Side-chain requirements of a nanobody designed against a DUF465 protein

The target was a DUF465 domain-containing protein, or possibly one domain of it: MSFSPRMEETEVLRVKLEMLRREHRDLDEAIQALDARGTGDMLMIRRLKKQKLMLKDQIAAIADRILPDIIA

The starting binder was a nanobody (VHH) of 121 residues: QVQLVESGGRLVQTGGSLRLSCAASGDTSSVDIMGWFRQAPGKEREFVAAILLDVDLTYYADSVAGRFTISRDNAKNTVALQMNSLKPEDTAIYYCAARDIRPGYPIKDYWGQGTQVTVSS

Here is the predicted structure of the unmutated complex.
Amino acid sequence: MSFSPRMEETEVLRVKLEMLRREHRDLDEAIQALDARGTGDMLMIRRLKKQKLMLKDQIAAIADRILPDIIA
Amino acid sequence: QVQLVESGGRLVQTGGSLRLSCAASGDTSSVDIMGWFRQAPGKEREFVAAILLDVDLTYYADSVAGRFTISRDNAKNTVALQMNSLKPEDTAIYYCAARDIRPGYPIKDYWGQGTQVTVSS
């Protein structure tokens, strides 16, 4: 009887996905707060938006591996 | 408990457009993914589109890619499916689905009642 590595790998991926989604949400909230203040933070806002985009790319890579299995 | 209610299904002509909506209510804070499936008469239910809610990352079946767009409205707990360039092959009952994928919990699926889409020639 063999154990399926896919089950353990899926749980690890779900944990990592949840972590990255929380970071993305935190950045999104920070960017929204800084945008509401207006000028003076343009360089910071640009850097945070770049980090948010990088997080979304990481999230996509992990989600592509687990979402079809979970939905189906 | 999460309840999903679809709306917007109707008869349209080939080449037409239609927008479906799905409203989620109840304990929606645990729902991570929402999406659409469809079932034509005599066929198995098939995946259409999904969205990972907090990042708006979208996925589409090959048969609808480029023609359908899934989106959400954060303020309303609603997802929508914009269907363009409709074909008779798109005729089906369209079901909204939601899934909780939080690690450490059993995966939980929720389904709506379905809304009929009919595409005539």

The site was largely helical. One stretch of the target, from Arg14 to Arg25, was rich in charged side chains, while another, from Lys56 to Ile71, offered the hydrophobic Ile59, Leu67, Ile70 and Ile71. Residues are numbered sequentially along each chain, without an antibody numbering scheme. All structures and binding effects described here were computed, not measured. Each candidate carried two binder mutations and was compared with the template, the best design up to that point.

1. Arg99Lys and Gly104Tyr altered CDR3. Arg99 had contacted target Ile70 and Ile71 and hydrogen-bonded to their backbone, while the backbone of Gly104 had bonded to target Glu11. The candidate ranked higher and became the template. Lys99 held only Ile70, but Tyr104 kept the backbone bond and added contact with target Met7 and Val15, a possible source of the gain.

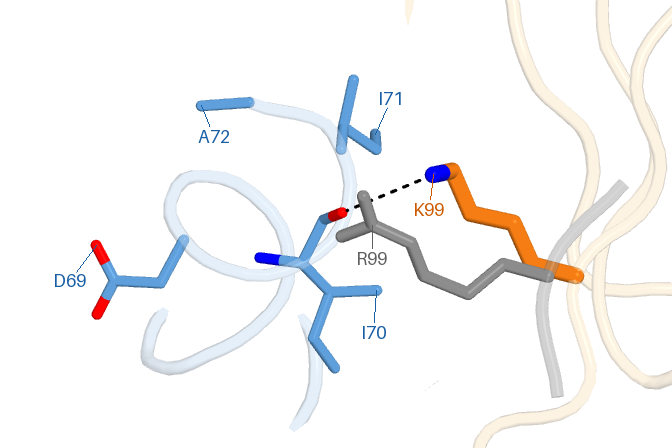
Arg99Lys near target Ile70 and Ile71, with the old side chain gray, the new one orange and target residues blue. Here and below, any dashes link polar atoms that lie close in one sampled model; the text counts only contacts that most of the models share.

2. Asp56Glu lengthened a CDR2 residue that grazed target Lys56, and Ile107Phe enlarged a CDR3 residue resting on target Ile70. The pair was predicted to be harmless but no better, and was not kept. Glu56 remained peripheral, and Phe107 lay against target Arg14 and Asp69, apparently an even exchange.

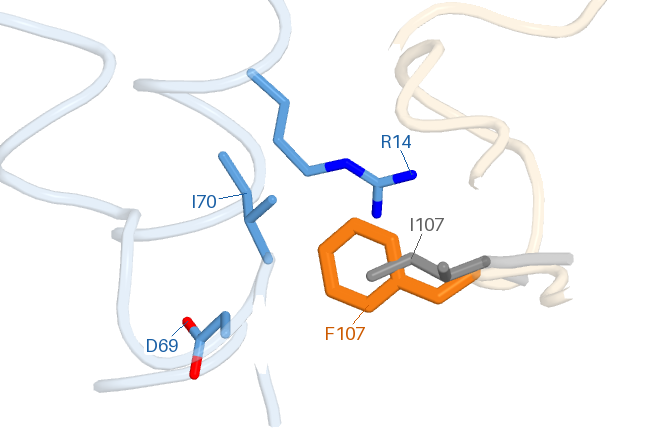
Ile107Phe with target Arg14, Asp69 and Ile70.

3. Asp32Asn neutralized a CDR1 residue that formed a salt bridge with target Arg21 but sat near the like-charged Glu18. Tyr59Met replaced a CDR2 residue that hydrogen-bonded to target Asp64 and touched Leu67. Predicted binding was weaker. Met59 reached target Leu67 and Ile71, but the salt bridge and hydrogen bond were gone, and extra hydrophobic contact seemingly could not compensate.

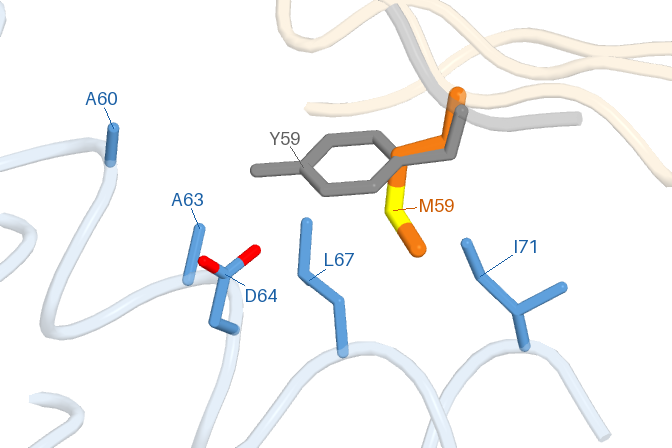
Tyr59Met with target Asp64, Leu67 and Ile71.

4. In CDR3, Arg102Gln changed a residue whose backbone bonded to target Arg14, and Asp109Ser one with no lasting target contact. The predicted effect was positive, and both entered the template. Gln102 kept the backbone bond and added a hydrogen bond to target Glu18, while Ser109 stayed clear. A neutral amide may suit a surface where acidic and basic groups lie close together.

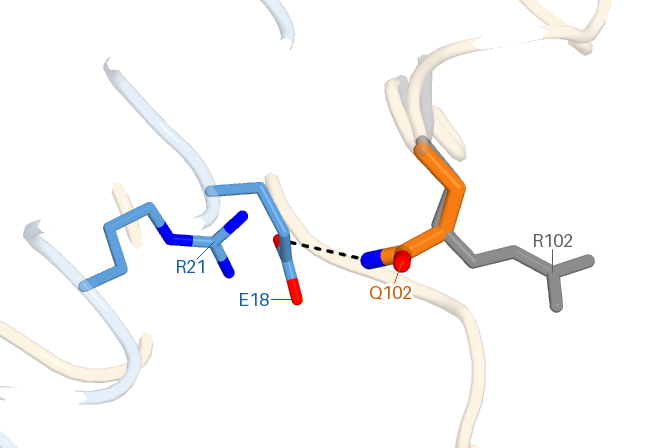
Arg102Gln beside target Glu18 and Arg21.

5. Val55Thr and Pro103Phe came next. Val55, in CDR2, had nestled against target His24 and Ile59, with a backbone bond to Lys56, and Pro103, in CDR3, had lain against target Arg14, Val15 and Glu18. The candidate ranked far lower. It could not be placed reliably on the target, so neither a hydroxyl at a hydrophobic contact nor the bulky replacement of proline could be blamed individually.

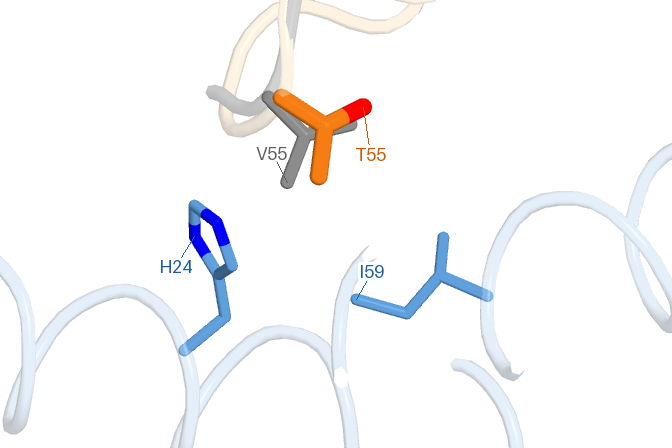
Val55Thr with target His24 and Ile59.

6. Leu52Lys put a charge in CDR2 where leucine had leaned on target Arg21, and Gln102Arg replaced the glutamine bonded to target Glu18. Together they were predicted to destabilize the complex. Lys52 reached target Leu17 and Ile59 but brought its positive charge close to Arg21, and Arg102 lost the Glu18 bond. Either could account for the decline.

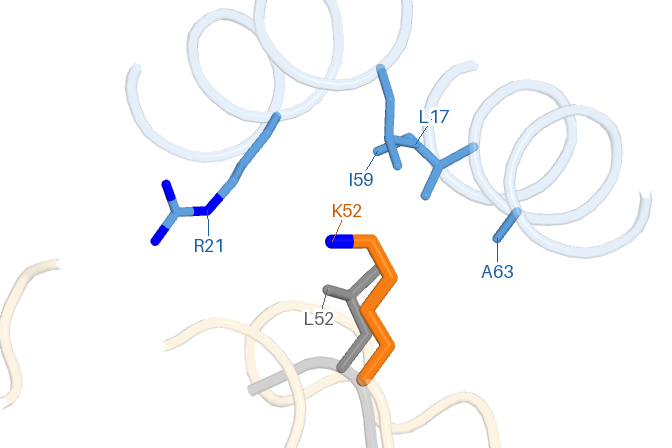
Leu52Lys among target Leu17, Arg21, Ile59 and Ala63.

7. Asp32Asn again removed the charge facing target Arg21, this time with Leu57Ala, which shortened a CDR2 side chain spanning target Lys56, Ile59 and Ala60. Predicted binding was much weaker. Ala57 reached only Ala60, and Asn32 touched Arg21 without a salt bridge. The steeper fall than in candidate 3 suggested that the bulk of leucine mattered.

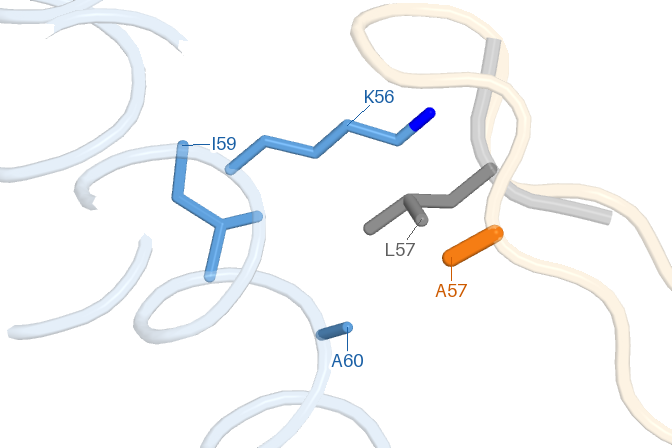
Leu57Ala with target Lys56, Ile59 and Ala60.

8. Pro103Asn and Tyr104Leu changed neighbors that together covered target Glu11, Arg14, Val15 and Glu18. The predicted effect was strongly negative. Asn103 retained only Val15, and although the backbone of Leu104 bonded to Arg14, binder residues 101 and 102 no longer did. Without proline, the loop may have lost the shape that aligned those bonds.

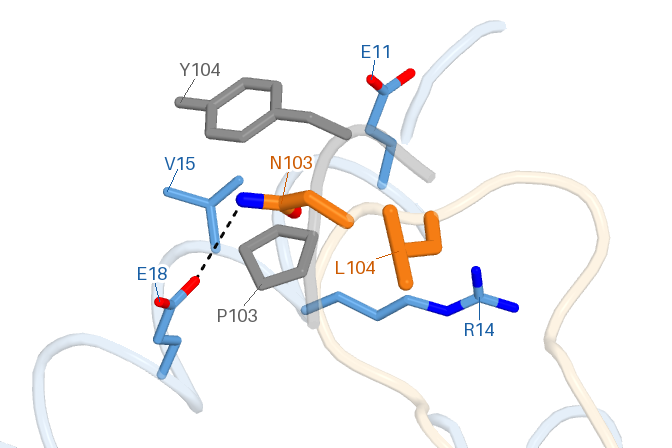
Pro103Asn and Tyr104Leu with target Glu11, Arg14, Val15 and Glu18.

9. Tyr104Arg replaced the residue contacting target Glu11 and Val15, and Ile107Ala trimmed the one against target Ile70. This combination was predicted to be very harmful. Neither new residue kept a stable contact, and binder residues 101 and 105 lost their backbone bonds to target Arg14. Repulsion near that arginine and a loss of hydrophobic support were both plausible causes.

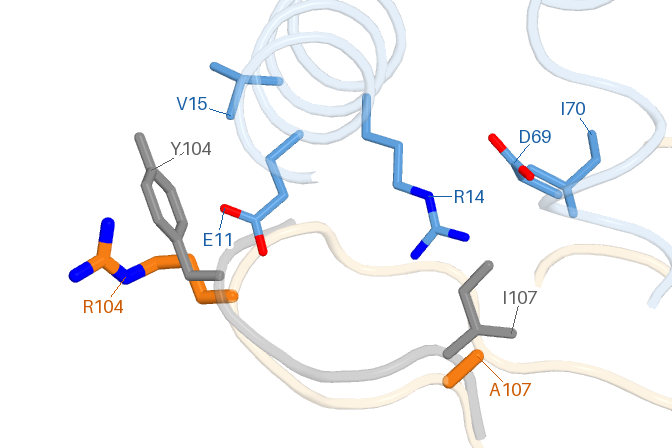
Ile107Ala and Tyr104Arg with target Glu11, Arg14, Val15, Asp69 and Ile70.

10. Ile33Met changed a CDR1 residue touching target Ile70, and Tyr104Pro removed the tyrosine at target Glu11 and Val15. The candidate ranked higher and replaced the template. Met33 still met Ile70, whereas Pro104 merely brushed target Arg14. The contacts did not explain the gain, although methionine may have fitted better or proline stiffened the loop.

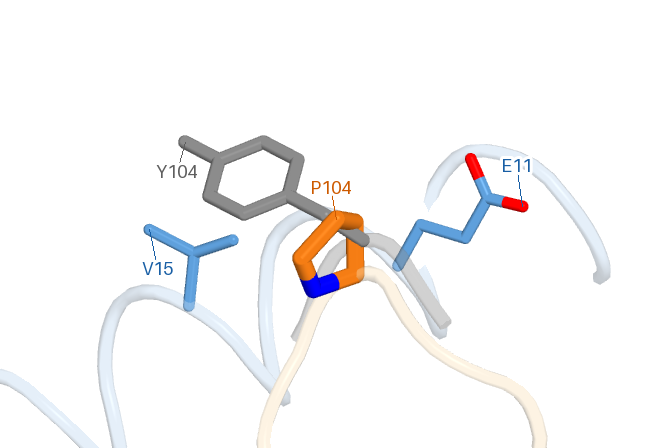
Tyr104Pro with target Glu11 and Val15.

11. Tyr59Arg altered the partner of target Asp64 and Leu67, and Ile101Leu a CDR3 residue that touched target Ile70 and bonded through its backbone to Arg14. The candidate ranked lower. Leu101 preserved its contacts and Arg59 formed a salt bridge with Asp64, but binder Leu57 lost touch with target Lys56 and Ile59. The same loss had accompanied Met59, suggesting that tyrosine helped to seat CDR2.

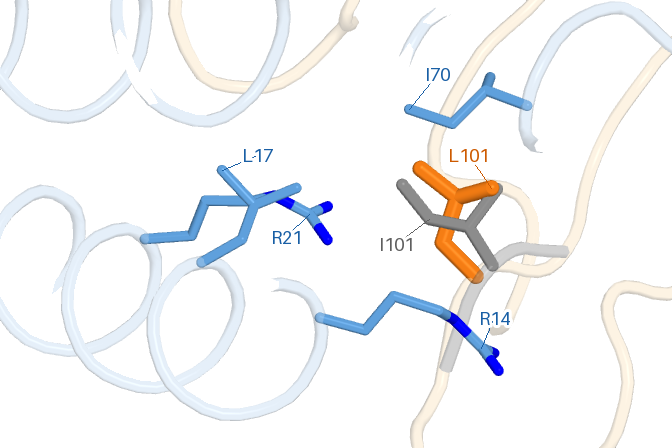
Ile101Leu with target Arg14, Leu17, Arg21 and Ile70.

12. Ser30Asn changed a CDR1 residue without a persistent contact, and Pro104Tyr replaced the proline skimming target Arg14. Predicted binding was essentially unchanged, and the template stood. Asn30 stayed out of the interface, while Tyr104 recovered target Glu11 and Val15. Proline and tyrosine thus seemed comparable here, hinting that Met33 had contributed to the earlier gain.

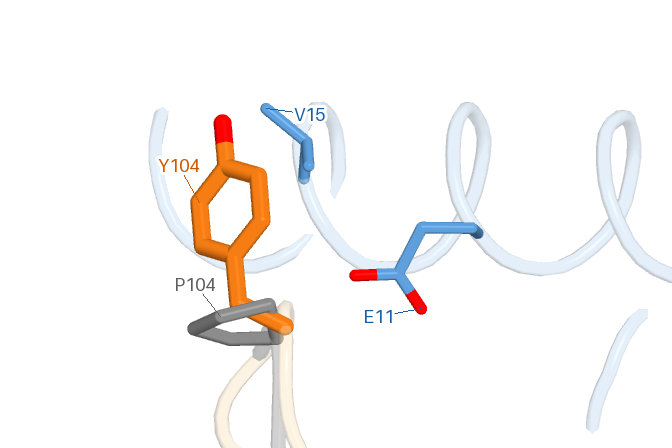
Pro104Tyr with target Glu11 and Val15.

13. Pro104Tyr, at the edge of target Arg14, was then paired with Asp56Gly, at a CDR2 position with no consistent contact. The mutations were predicted to destabilize the complex greatly. The binder shifted, Tyr104 met target Ala61, and binder Ile101 lost its bond to Arg14. Since Tyr104 had just been tolerated, glycine was the likelier cause, perhaps by loosening CDR2.

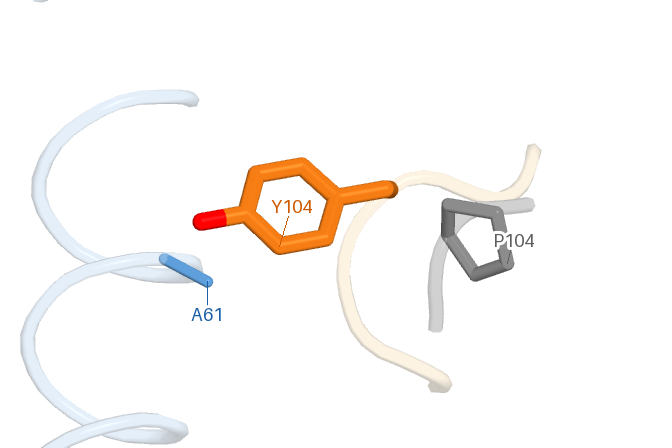
Pro104Tyr and target Ala61, with the two binder models superimposed.

14. Met33Ile restored the original residue against target Ile70, and Pro103Gly removed the ring lying on target Arg14, Val15 and Glu18. The predicted effect was sharply negative. Ile33 kept its contact, but Gly103 scarcely reached Arg14, and binder residues 102 and 105 lost their backbone bonds to it. This again suggested that proline organized the loop.

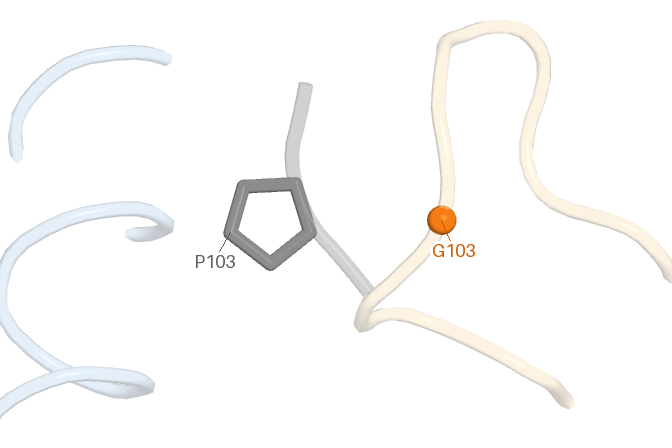
Pro103Gly in superimposed binder models, with no target residue near enough to be drawn.

15. Val55Glu introduced a charge beside target His24 and Ile59, and Pro103Arg another at the contact with target Arg14, Val15 and Glu18. The candidate ranked far below the template. Glu55 gained a salt bridge with target Arg21 but lost the backbone bond to Lys56, and Arg103 made only glancing contact with Arg14. Binder Tyr59 and Tyr105 also lost hydrogen bonds, so the new ion pair apparently could not offset the wider disruption.

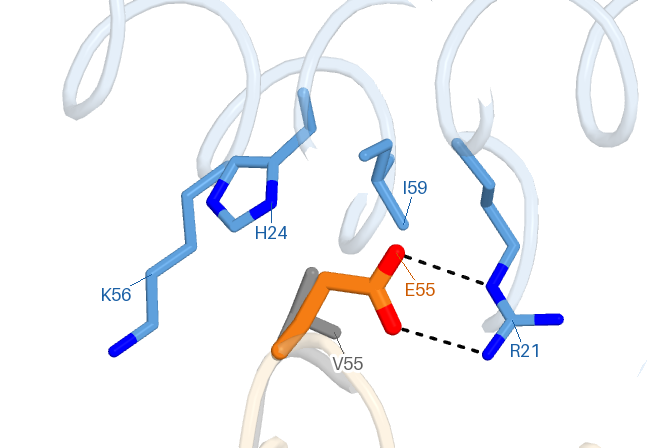
Val55Glu with target Arg21, His24, Lys56 and Ile59.

16. Asp54Thr removed the CDR2 carboxylate bridging target Arg21 and Arg25, and Lys99His replaced the lysine bonded to the backbone of target Ile70. Predicted binding was far weaker. The binder adopted a different pose, with Thr54 disengaged and His99 against target Val12, Leu13 and Lys16. Anchors on both stretches of the site had been lost, which probably allowed the move.

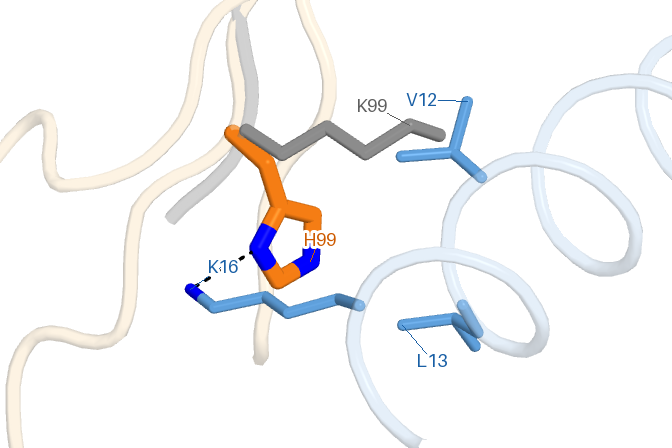
Lys99His with target Val12, Leu13 and Lys16, the two binder models superimposed.

17. Lys99Tyr and Pro103Trp placed aromatic residues where CDR3 had held target Ile70 and the patch around Val15, respectively. They were predicted to be severely harmful. No dependable binding arrangement emerged, leaving steric crowding as a possible but untested explanation.

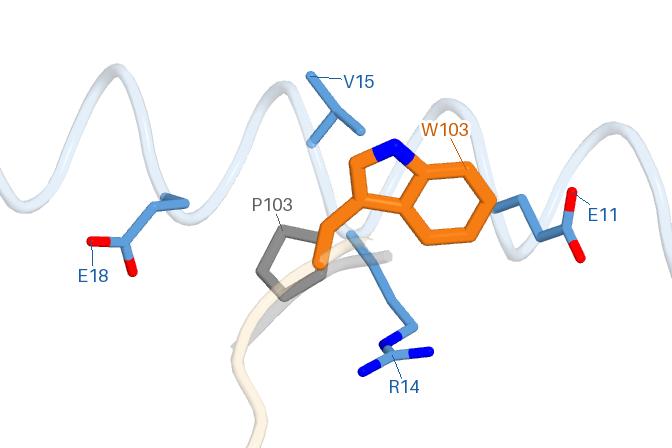
Pro103Trp overlaid on the template's pose, with target Glu11, Arg14, Val15 and Glu18.

18. Val55Thr made the contact with target His24 and Ile59 more polar, and Lys99Met removed the amine bonded to the backbone of target Ile70. The candidate ranked much lower, and its position on the target was uncertain. Methionine resembles lysine in shape but cannot donate that bond, although Thr55, shared with candidate 5, could equally have been responsible.

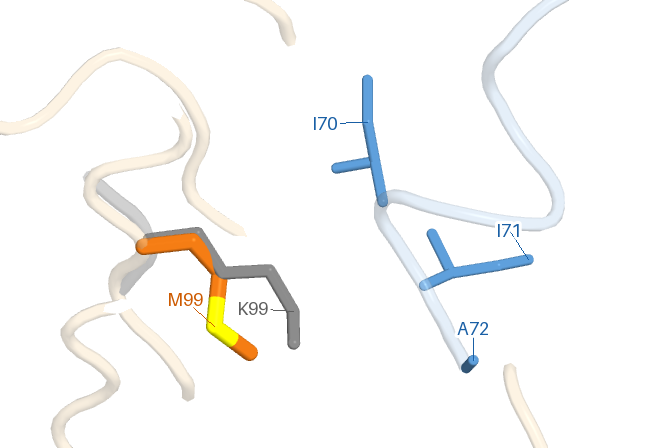
Lys99Met overlaid on the template's pose, with target Ile70, Ile71 and Ala72.

The best design overall was candidate 10, which differed from the start by Ile33Met, Arg99Lys, Arg102Gln, Gly104Pro and Asp109Ser. It ranked far higher than the starting nanobody, with moderate confidence in its predicted interface. Its sequence was: QVQLVESGGRLVQTGGSLRLSCAASGDTSSVDMMGWFRQAPGKEREFVAAILLDVDLTYYADSVAGRFTISRDNAKNTVALQMNSLKPEDTAIYYCAAKDIQPPYPIKSYWGQGTQVTVSS

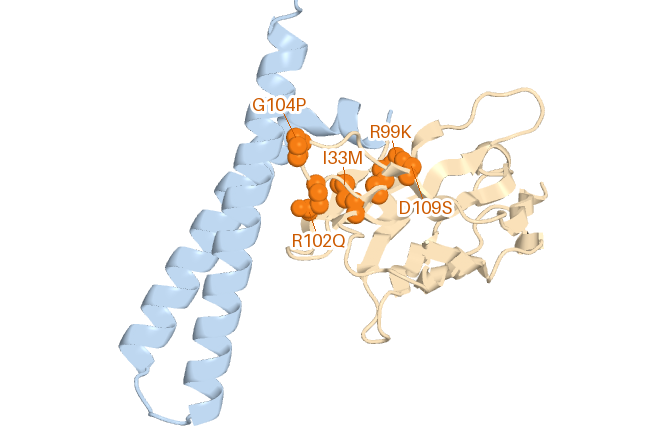
The final complex, with the target pale blue, the binder pale orange and the side chains that differ from the start as orange spheres.

Because mutations came in pairs, individual preferences remained inferences. The predictions favored acidic binder residues at 32 and 54, facing target Arg21 and Arg25, and hydrophobic Leu52, Val55 and Leu57 in CDR2, with Tyr59 bonding to target Asp64. Target Ile70 was best enclosed by Met33, Ile101, Ile107 and a lysine at 99 that bonded to its backbone, while framework Phe37 and Phe47, never varied, covered target Ile71. In CDR3, the predictions favored Gln102 facing target Glu18, proline at 103, and proline or tyrosine at 104, in a loop that presented its backbone to target Arg14. They disfavored candidates that replaced Pro103, removed the acidic anchors, put glycine at 56, shortened residue 57 or 107 to alanine, or introduced polar or charged side chains at 52 or 55.